Designing a minibinder against a MEDS domain-containing protein from Planococcaceae

Target sequence, which may be one domain of the protein: MLEIKIPEFTAKLRHNDGAHIFYLSEEKEAYIKNALVFILDGIRNEDYVLMIENPRLTPLICQQLEQLVTEEELKTVRFANNFEFYWRQGDFLPESIIQYFKNTLKAASLEGRSFRTWGHIEWGNQGDFEEKILTYDNNANKFVTENKFIAVCAYDSPRVSEQLQTQLRARHNYLMEDDRINVIPVSW

Starting binder, 66 residues: MKKEILKFIKKMFKNFGGVEPEELKEIVISIVEGRLKDLDPEVREELLNLYLNSFDEYLELIEEEQ

Here is the predicted structure of the unmutated complex.
């Protein structure tokens, strides 16, 4: 099992590979640290960084980020509210979410930059949303693969059922945990 | 308009029913503010209040049914 850090991982991907990373988060402090490392690595590589994050964590991440980088470096980092992004119509609608993703990226002034995204997916209830999550994940994987960018899809581990975890693990080449990224072997 | 707002509120309670009402209200505010961001501030506040009134009314209704 390969255990690598985000900067080493992204360096290995610089030959135009896309990566759809499944992150099961358990510890808030580790989550914030990993998000910061993701952003800092994006800035170092001159990527446009889209952070789709909740309104409680966004200020905590921004406060720490402001201590680490200049205002000029922050110009390539954008935060979007994850509830607005994923739940715009009061429901989780995979095709609408992907279309909004596409529109958001088209509106961004990339100026020749690659981009990377960090999406924190949250929900409140059990119900039929697991099928919608899996449908979204399939559509997101196609979108990431076709456009060859790095995407972290983060979930709170206690909120993801064992069955959903098993299905999500089977659909990703890269599993991120609080202290490592695991590369899951696939035949491509 | 009132029917569309209520439809949205019902969906939020269905999808986030396990969340405390105060927290769910903050989620609703987050979504609605994002949807209304390009509007004139006075119109934006008026519409946000319509959503929040619908939220409070619906919360009262479902609590009475319990």
């Amino acid at each position: 099992m390969l255990e690598i850090k985000i900067p080493e991982f992204t360096a290995k991907l610089r030959h135009n590979d896309g990566a759809h990373i499944f992150y099961l988060s358990e510890e808030k402090e580790a989550y914030i640290k990993n998000a910061l490392v993701f952003i800092l690595d994006g800035i170092r590589n001159e990527d446009y960084v889209l952070m789709i994050e909740n309104p409680r964590l966004t200020p905590l991440i921004c406060q720490q980020l402001e201590q680490l980088v200049t205002e000029e470096e922050l110009k390539t980092v954008r935060f979007a509210n994850n509830f607005e992004f994923y739940w715009r119509q009061g429901d989780f609608l995979p095709e609408s979410i992907i279309q909004y993703f596409k529109n958001t990226l088209k509106a961004a002034s990339l100026e020749g930059r690659s981009f990377r995204t960090w999406g924190h997916i949250e929900w409140g209830n059990q119900g039929d949303f697991e099928e919608k999550i899996l449908t979204y994940d399939n559509n997101a994987n196609k979108f990431v693969t076709e456009n060859k960018f790095i995407a972290v899809c983060a979930y709170d581990s206690p909120r993801v059922s064992e069955q959903l975890q098993t299905q999500l693990r089977a659909r990703h080449n890269y599993l991120m945990e609080d202290d490592r990224i695991n590369v899951i072997p696939v035949s491509w | 308009m009132k029917k569309e707002i209520l439809k949205f509120i019902k969906k939020m309670f269905k999808n986030f029913g396990g969340v405390e009402p105060e927290e769910l209200k903050e989620i609703v505010i987050s979504i609605v503010e994002g949807r209304l961001k390009d509007l004139d501030p006075e119109v934006r506040e008026e519409l946000l209040n319509l959503y929040l009134n619908s939220f409070d009314e619906y919360l009262e209704l479902i609590e009475e049914e319990q």

The site centres on the target's aromatic helix residues F83 and W87, flanked by loops carrying R88 to G90 and W123 to N125. The binder's first helix presents F8, K11, M12, N15 and F16, and its second presents E23, I27, S30 and I31. All structures and binding outcomes here are computed predictions, with no experimental measurement behind them. Each candidate alters the running best, initially the starting binder.

1. What does M12N do in the binder's first helix? The modelled interface deteriorates sharply. M12 rests against target G90, whereas the asparagine variant cannot be placed reliably on the target. A shorter, polar side chain probably gives up useful nonpolar packing. M12 stays.

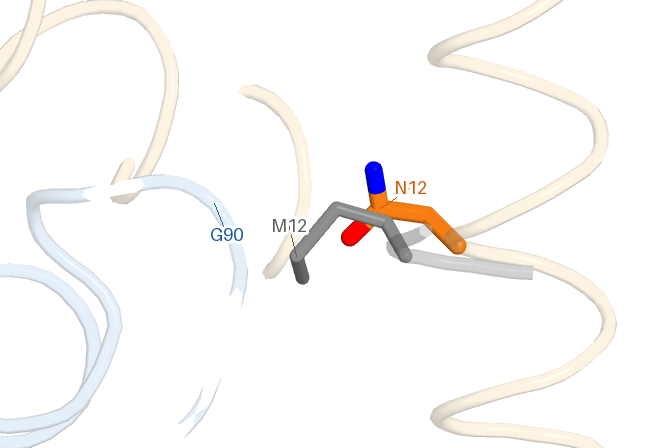
M12N beside target G90, with the old side chain gray, the new one orange and target residues blue. Here and below, any dashes link polar atoms that lie close in one sampled model; only those that persist from model to model count as bonds in the text.

2. How does K11Y, one position earlier, fare? Here the modelled interface deteriorates greatly. Binder K11 also lies against target G90, and with tyrosine no dependable binding arrangement emerges. A rigid ring may fit this loop less readily than flexible lysine, which is retained.

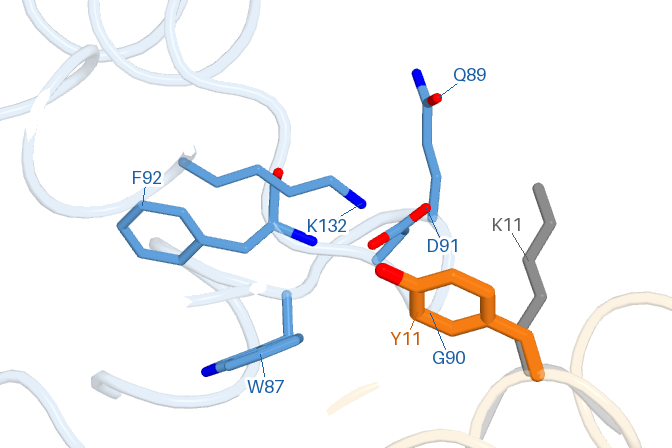
K11Y laid onto the earlier pose, with target W87, Q89, G90, D91 and F92.

3. What follows from pairing F8Q in the first helix with G34D in the second? The modelled interface deteriorates severely, and both are discarded. Binder F8 covers target Q89 and G90, while G34 only grazes target E84. The candidate's placement is uncertain. Lost aromatic packing or repulsion between D34 and target E84 could be responsible, but the pair cannot separate them.

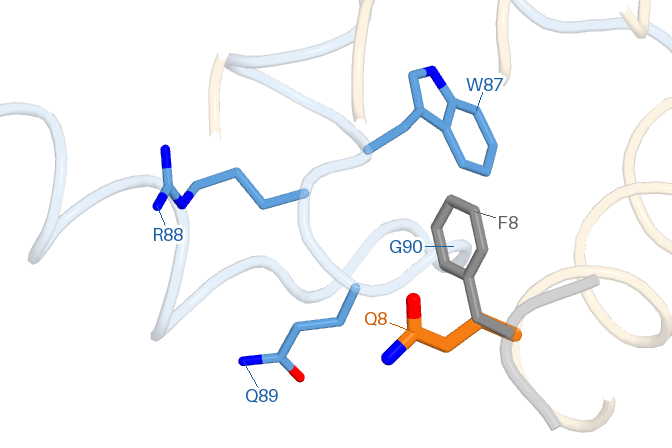
F8Q laid onto the earlier pose, with target W87, R88, Q89 and G90.

4. What is the effect of I31T in the second helix? It makes the modelled interface deteriorate greatly. Binder I31 nestles against target F83, W87 and R88, and the threonine variant finds no clear position. Threonine keeps the branching but is smaller and polar, which probably suits the aromatic patch poorly. I31 remains.

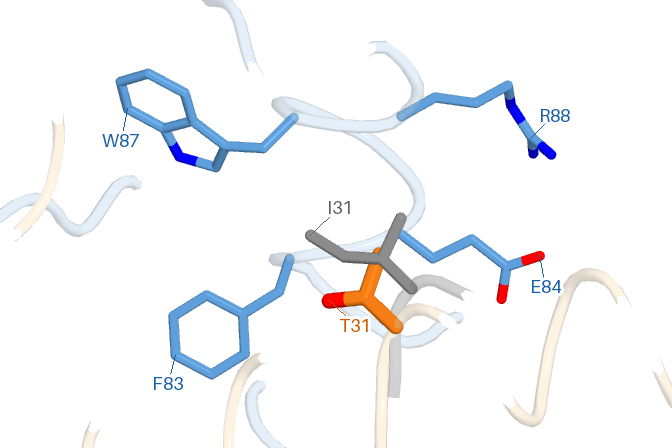
I31T with target F83, E84, W87 and R88.

5. How do K11M and I31H perform together? The modelled interface deteriorates sharply, so neither is kept. Binder K11 meets target G90 and I31 meets the aromatic patch, but the new contacts cannot be trusted. Polar histidine may share threonine's difficulty, although the loss of lysine could also matter.

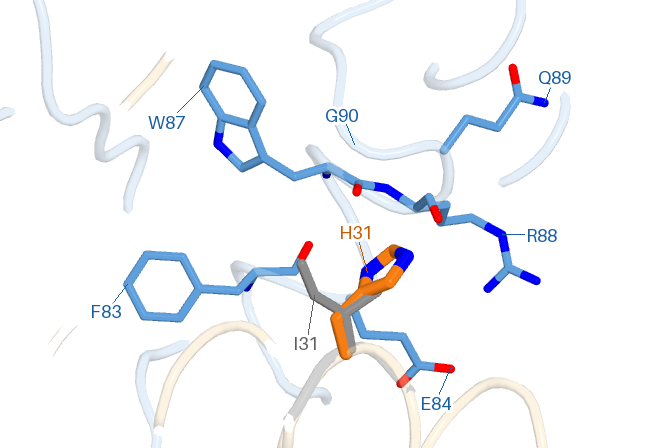
I31H laid onto the earlier pose, with target F83, E84, W87 and R88.

6. What about I31L with G34N, both in the second helix? With this pair the modelled interface deteriorates heavily, and no reliable complex is predicted. Leucine remains hydrophobic but presents a different shape to target F83 and W87, while asparagine adds bulk near target E84. Either might disturb the fit, and both are dropped.

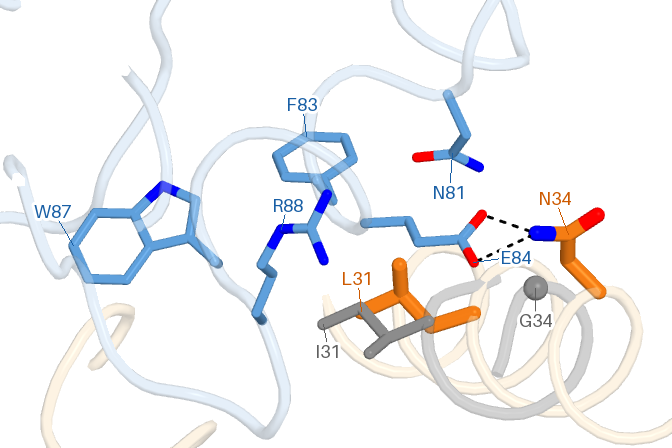
I31L and G34N with target N81, F83, E84, W87 and R88.

7. What happens with F16A in the first helix? The modelled interface deteriorates drastically. Binder F16 lies among target F83, W87, W123 and G124, and without its ring the binder has no settled placement. Alanine's methyl group presumably cannot fill that space. F16 is kept.

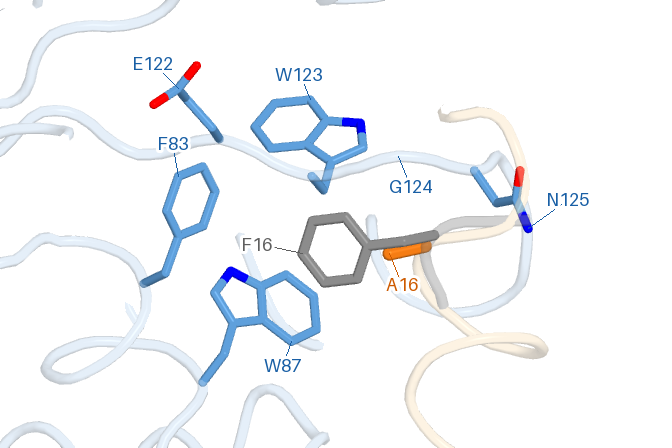
F16A laid onto the earlier pose, with target F83, W87, W123 and G124.

8. How does S30N in the second helix compare? The modelled interface deteriorates, though less steeply than in the earlier candidates. Binder S30 forms a hydrogen bond with target N81, and the variant's position is unresolved. Asparagine can also form hydrogen bonds, but its longer reach may not suit the spacing. Serine stays.

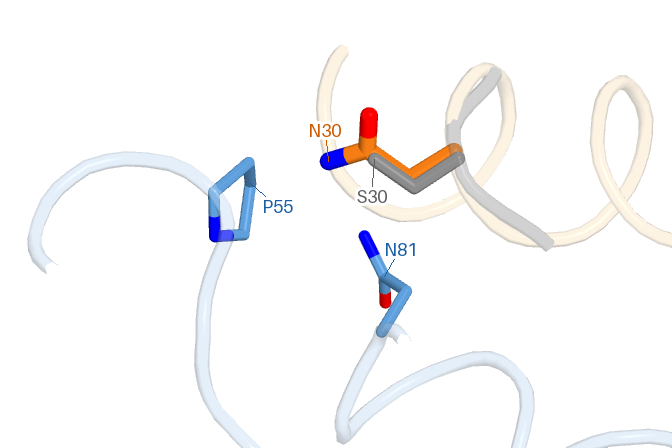
S30N with target P55 and N81.

9. What does V19R do in the loop between these helices? The modelled interface improves greatly. Valine only brushes target G124, whereas arginine forms a salt bridge with target E122 and a hydrogen bond to the backbone of target W123. Binder E23 also gains packing against target R56. These gains apparently outweigh the nearby positive charge of target R159 and the loss of contacts from binder M12 to target G90 and binder G18 to target N125. This candidate becomes the running best.

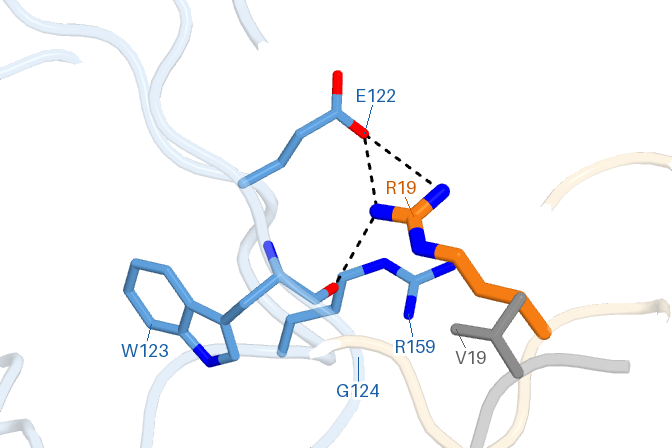
V19R with target E122, W123, G124 and R159.

10. With R19 in place, what comes of I27R in the second helix? The modelled interface deteriorates sharply. Binder I27 sits against target F83, and the arginine variant cannot be positioned with confidence. A charge is probably costly against this nonpolar surface, so I27 is retained.

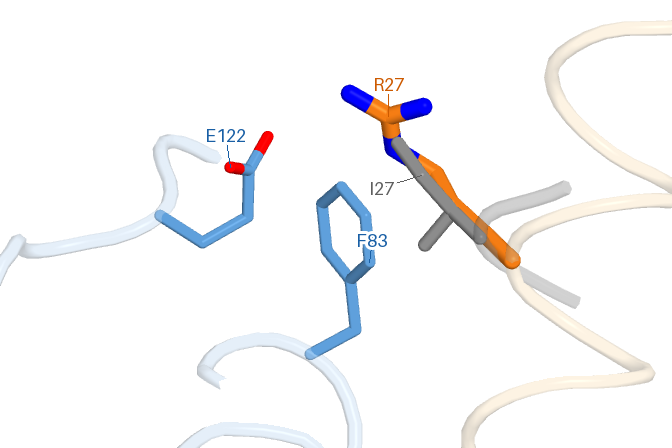
I27R with target F83 and E122.

11. How does the running best respond to F16T? Its modelled interface deteriorates severely, and the change is rejected. Binder F16 now contacts target F83, W87 and W123, while threonine yields no trustworthy arrangement. Like alanine, it seems unable to replace the ring's broad surface.

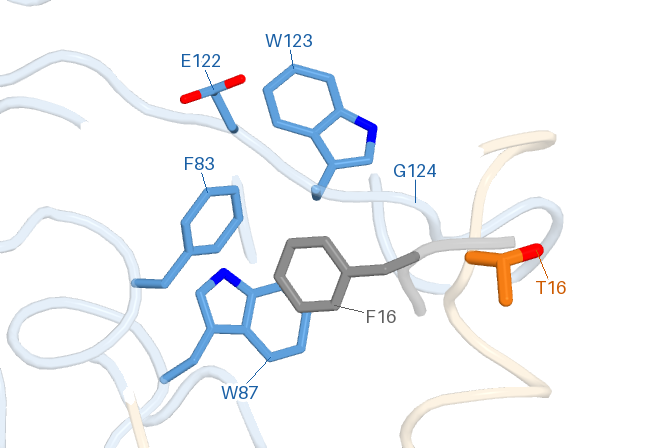
F16T with target F83, W87, E122, W123 and G124.

12. What results from G17Q in the binder's loop? The modelled interface improves, and Q17 joins R19 in the running best. Glycine skims target G124 and N125, and glutamine only skims N125, so the local contacts do not explain the gain. Binder K14 newly leans on target Q126, which may reflect an indirect adjustment around the loop.

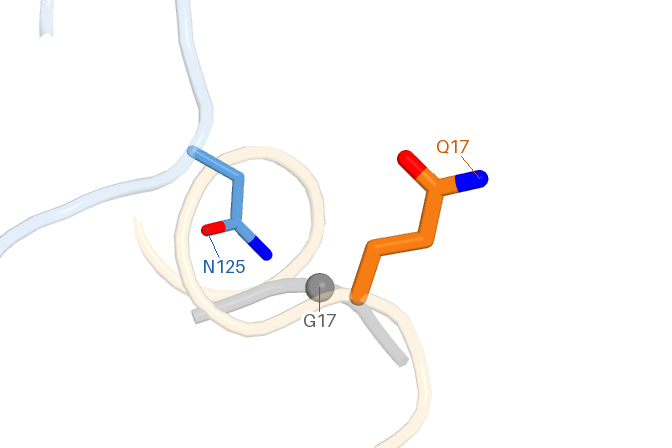
G17Q beside target N125.

13. Where does F16I lead? The modelled interface deteriorates greatly. In the running best, F16 lies against target F83 and W87; with isoleucine the binder's placement is doubtful. Hydrophobicity alone appears insufficient, suggesting that the flat ring matters. F16 stays.

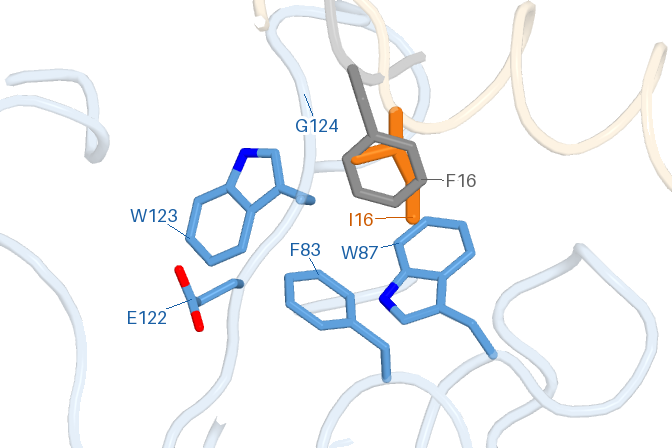
F16I with target F83, W87, E122, W123 and G124.

14. What do N15V and S30M do in combination? They make the modelled interface deteriorate sharply, leaving no dependable complex. By now binder N15 touches target W87, G124 and Q126, with hydrogen bonds to the N125 backbone and to both the backbone and side chain of Q126. Binder S30 still bonds to target N81. Nonpolar replacements would forfeit the side-chain bonds, a plausible cause, though neither change is tested alone. Both are discarded.

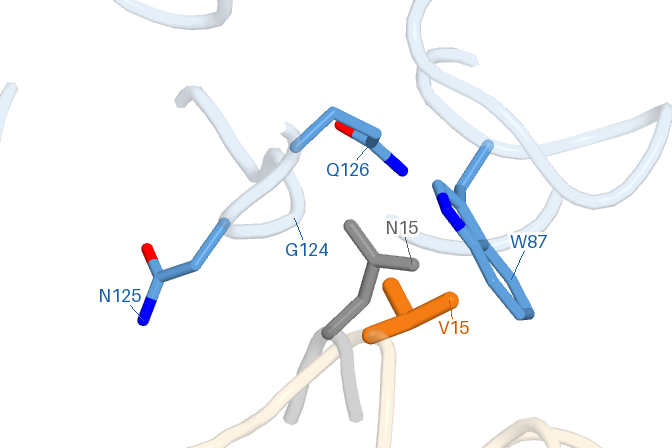
N15V with target W87, G124, N125 and Q126.

15. What is the outcome of F16Y? The modelled interface deteriorates heavily. Tyrosine keeps the ring that meets target F83 and W87, yet the candidate has no reliable placement. Its hydroxyl may crowd the site or be buried without a partner. Together with alanine, threonine and isoleucine, this suggests a close match to phenylalanine, which remains.

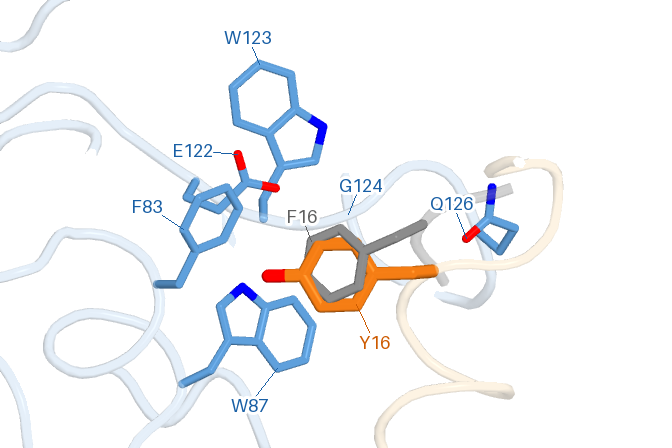
F16Y with target F83, W87, W123, G124 and Q126.

16. How do R35M and L36N, late in the second helix, fare? The modelled interface improves, and both enter the running best. Binder R35 lies against target R88 and G90, whereas M35 lies against Q89 and G90. Position 36 makes no lasting target contact in either form. Neutral methionine may sit more easily near the positive target R88, though this pair alone cannot assign credit. The gain comes despite binder E33 approaching the likewise negative target E84.

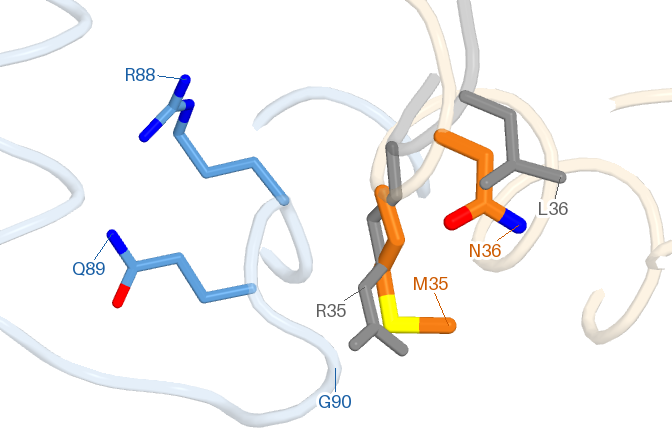
R35M and L36N with target R88, Q89 and G90.

17. What happens when M12S accompanies Q17L? The modelled interface deteriorates, and neither is adopted. Binder M12 now rests on target W87, a contact that serine loses. Q17 has no persistent contact, while L17 gains a backbone hydrogen bond to target N125. Elsewhere, binder K11 loses its bond to the target G90 backbone, and N15 loses its packing on target G124 and a bond to the N125 backbone. The losses seem to outweigh the gain, but either change could cause them.

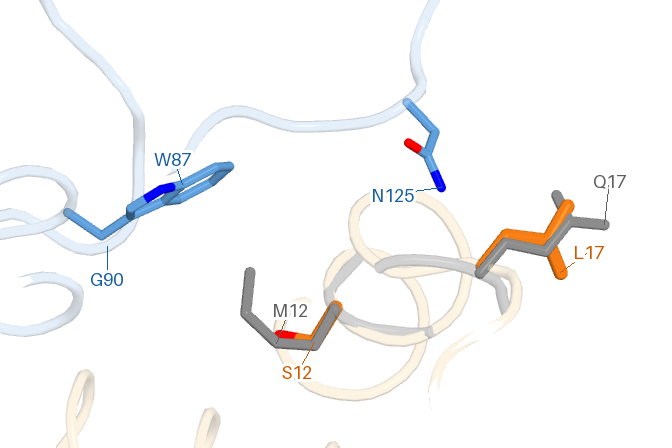
M12S and Q17L with target W87, G90 and N125.

18. What does M35R do while N36 stays? The modelled interface deteriorates greatly. Methionine's packing on target Q89 and G90 gives way to arginine's glancing contact with R88, Q89 and G90. Binder G34 gains a backbone hydrogen bond to target R88, and binder E33 is no longer close to target E84, but these do not compensate. This reversal isolates position 35 and supports methionine as the useful part of the earlier pair. M35 is kept.

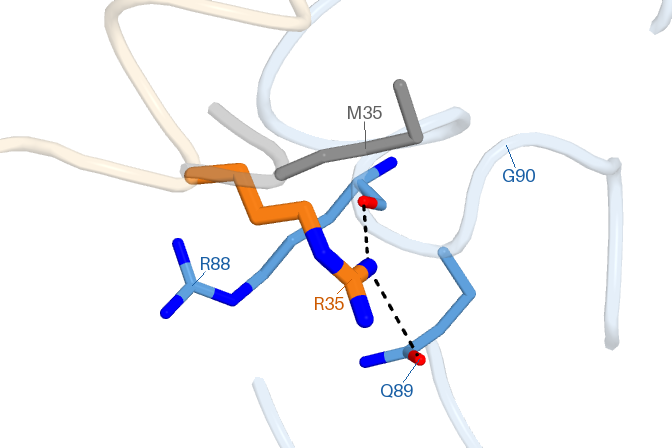
M35R with target R88, Q89 and G90.

The overall best is candidate 16, carrying G17Q, V19R, R35M and L36N. Its modelled interface improves greatly on the start and is predicted with confidence.

Final sequence: MKKEILKFIKKMFKNFQGREPEELKEIVISIVEGMNKDLDPEVREELLNLYLNSFDEYLELIEEEQ

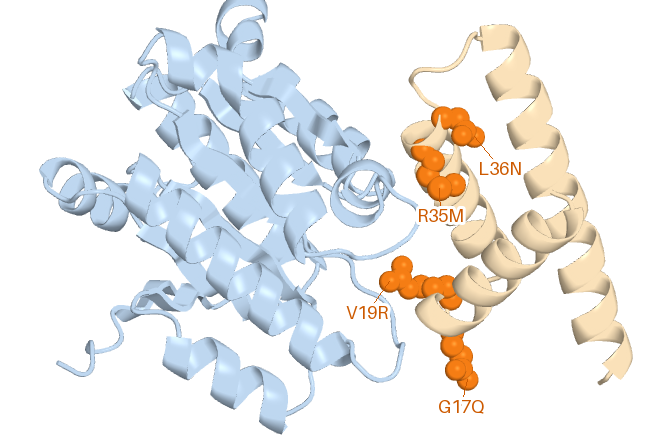
The final complex, with the target pale blue, the binder pale orange and side chains that differ from the start as orange spheres.

The predictions favor a nonpolar centre over target F83 and W87, built from phenylalanine at binder position 16, isoleucines at 27 and 31, and methionine at 12. Along target Q89 to D91, they favor binder M35 for packing, alongside F8 and a K11 that bonds to the G90 backbone and pairs with D91.

Around that centre, the favored design uses polar side chains of suitable reach. Binder R19 pairs with target E122, N15 bonds to the target N125 and Q126 backbone, the small S30 bonds to target N81, and E23 and E26 meet target R56. Glutamine is preferred to glycine at binder position 17, apparently indirectly. The predictions argue against shrinking the central side chains or adding polarity or charge to them, and against tyrosine at 11, asparagine at 30, arginine at 35 and even a conservative replacement of F16.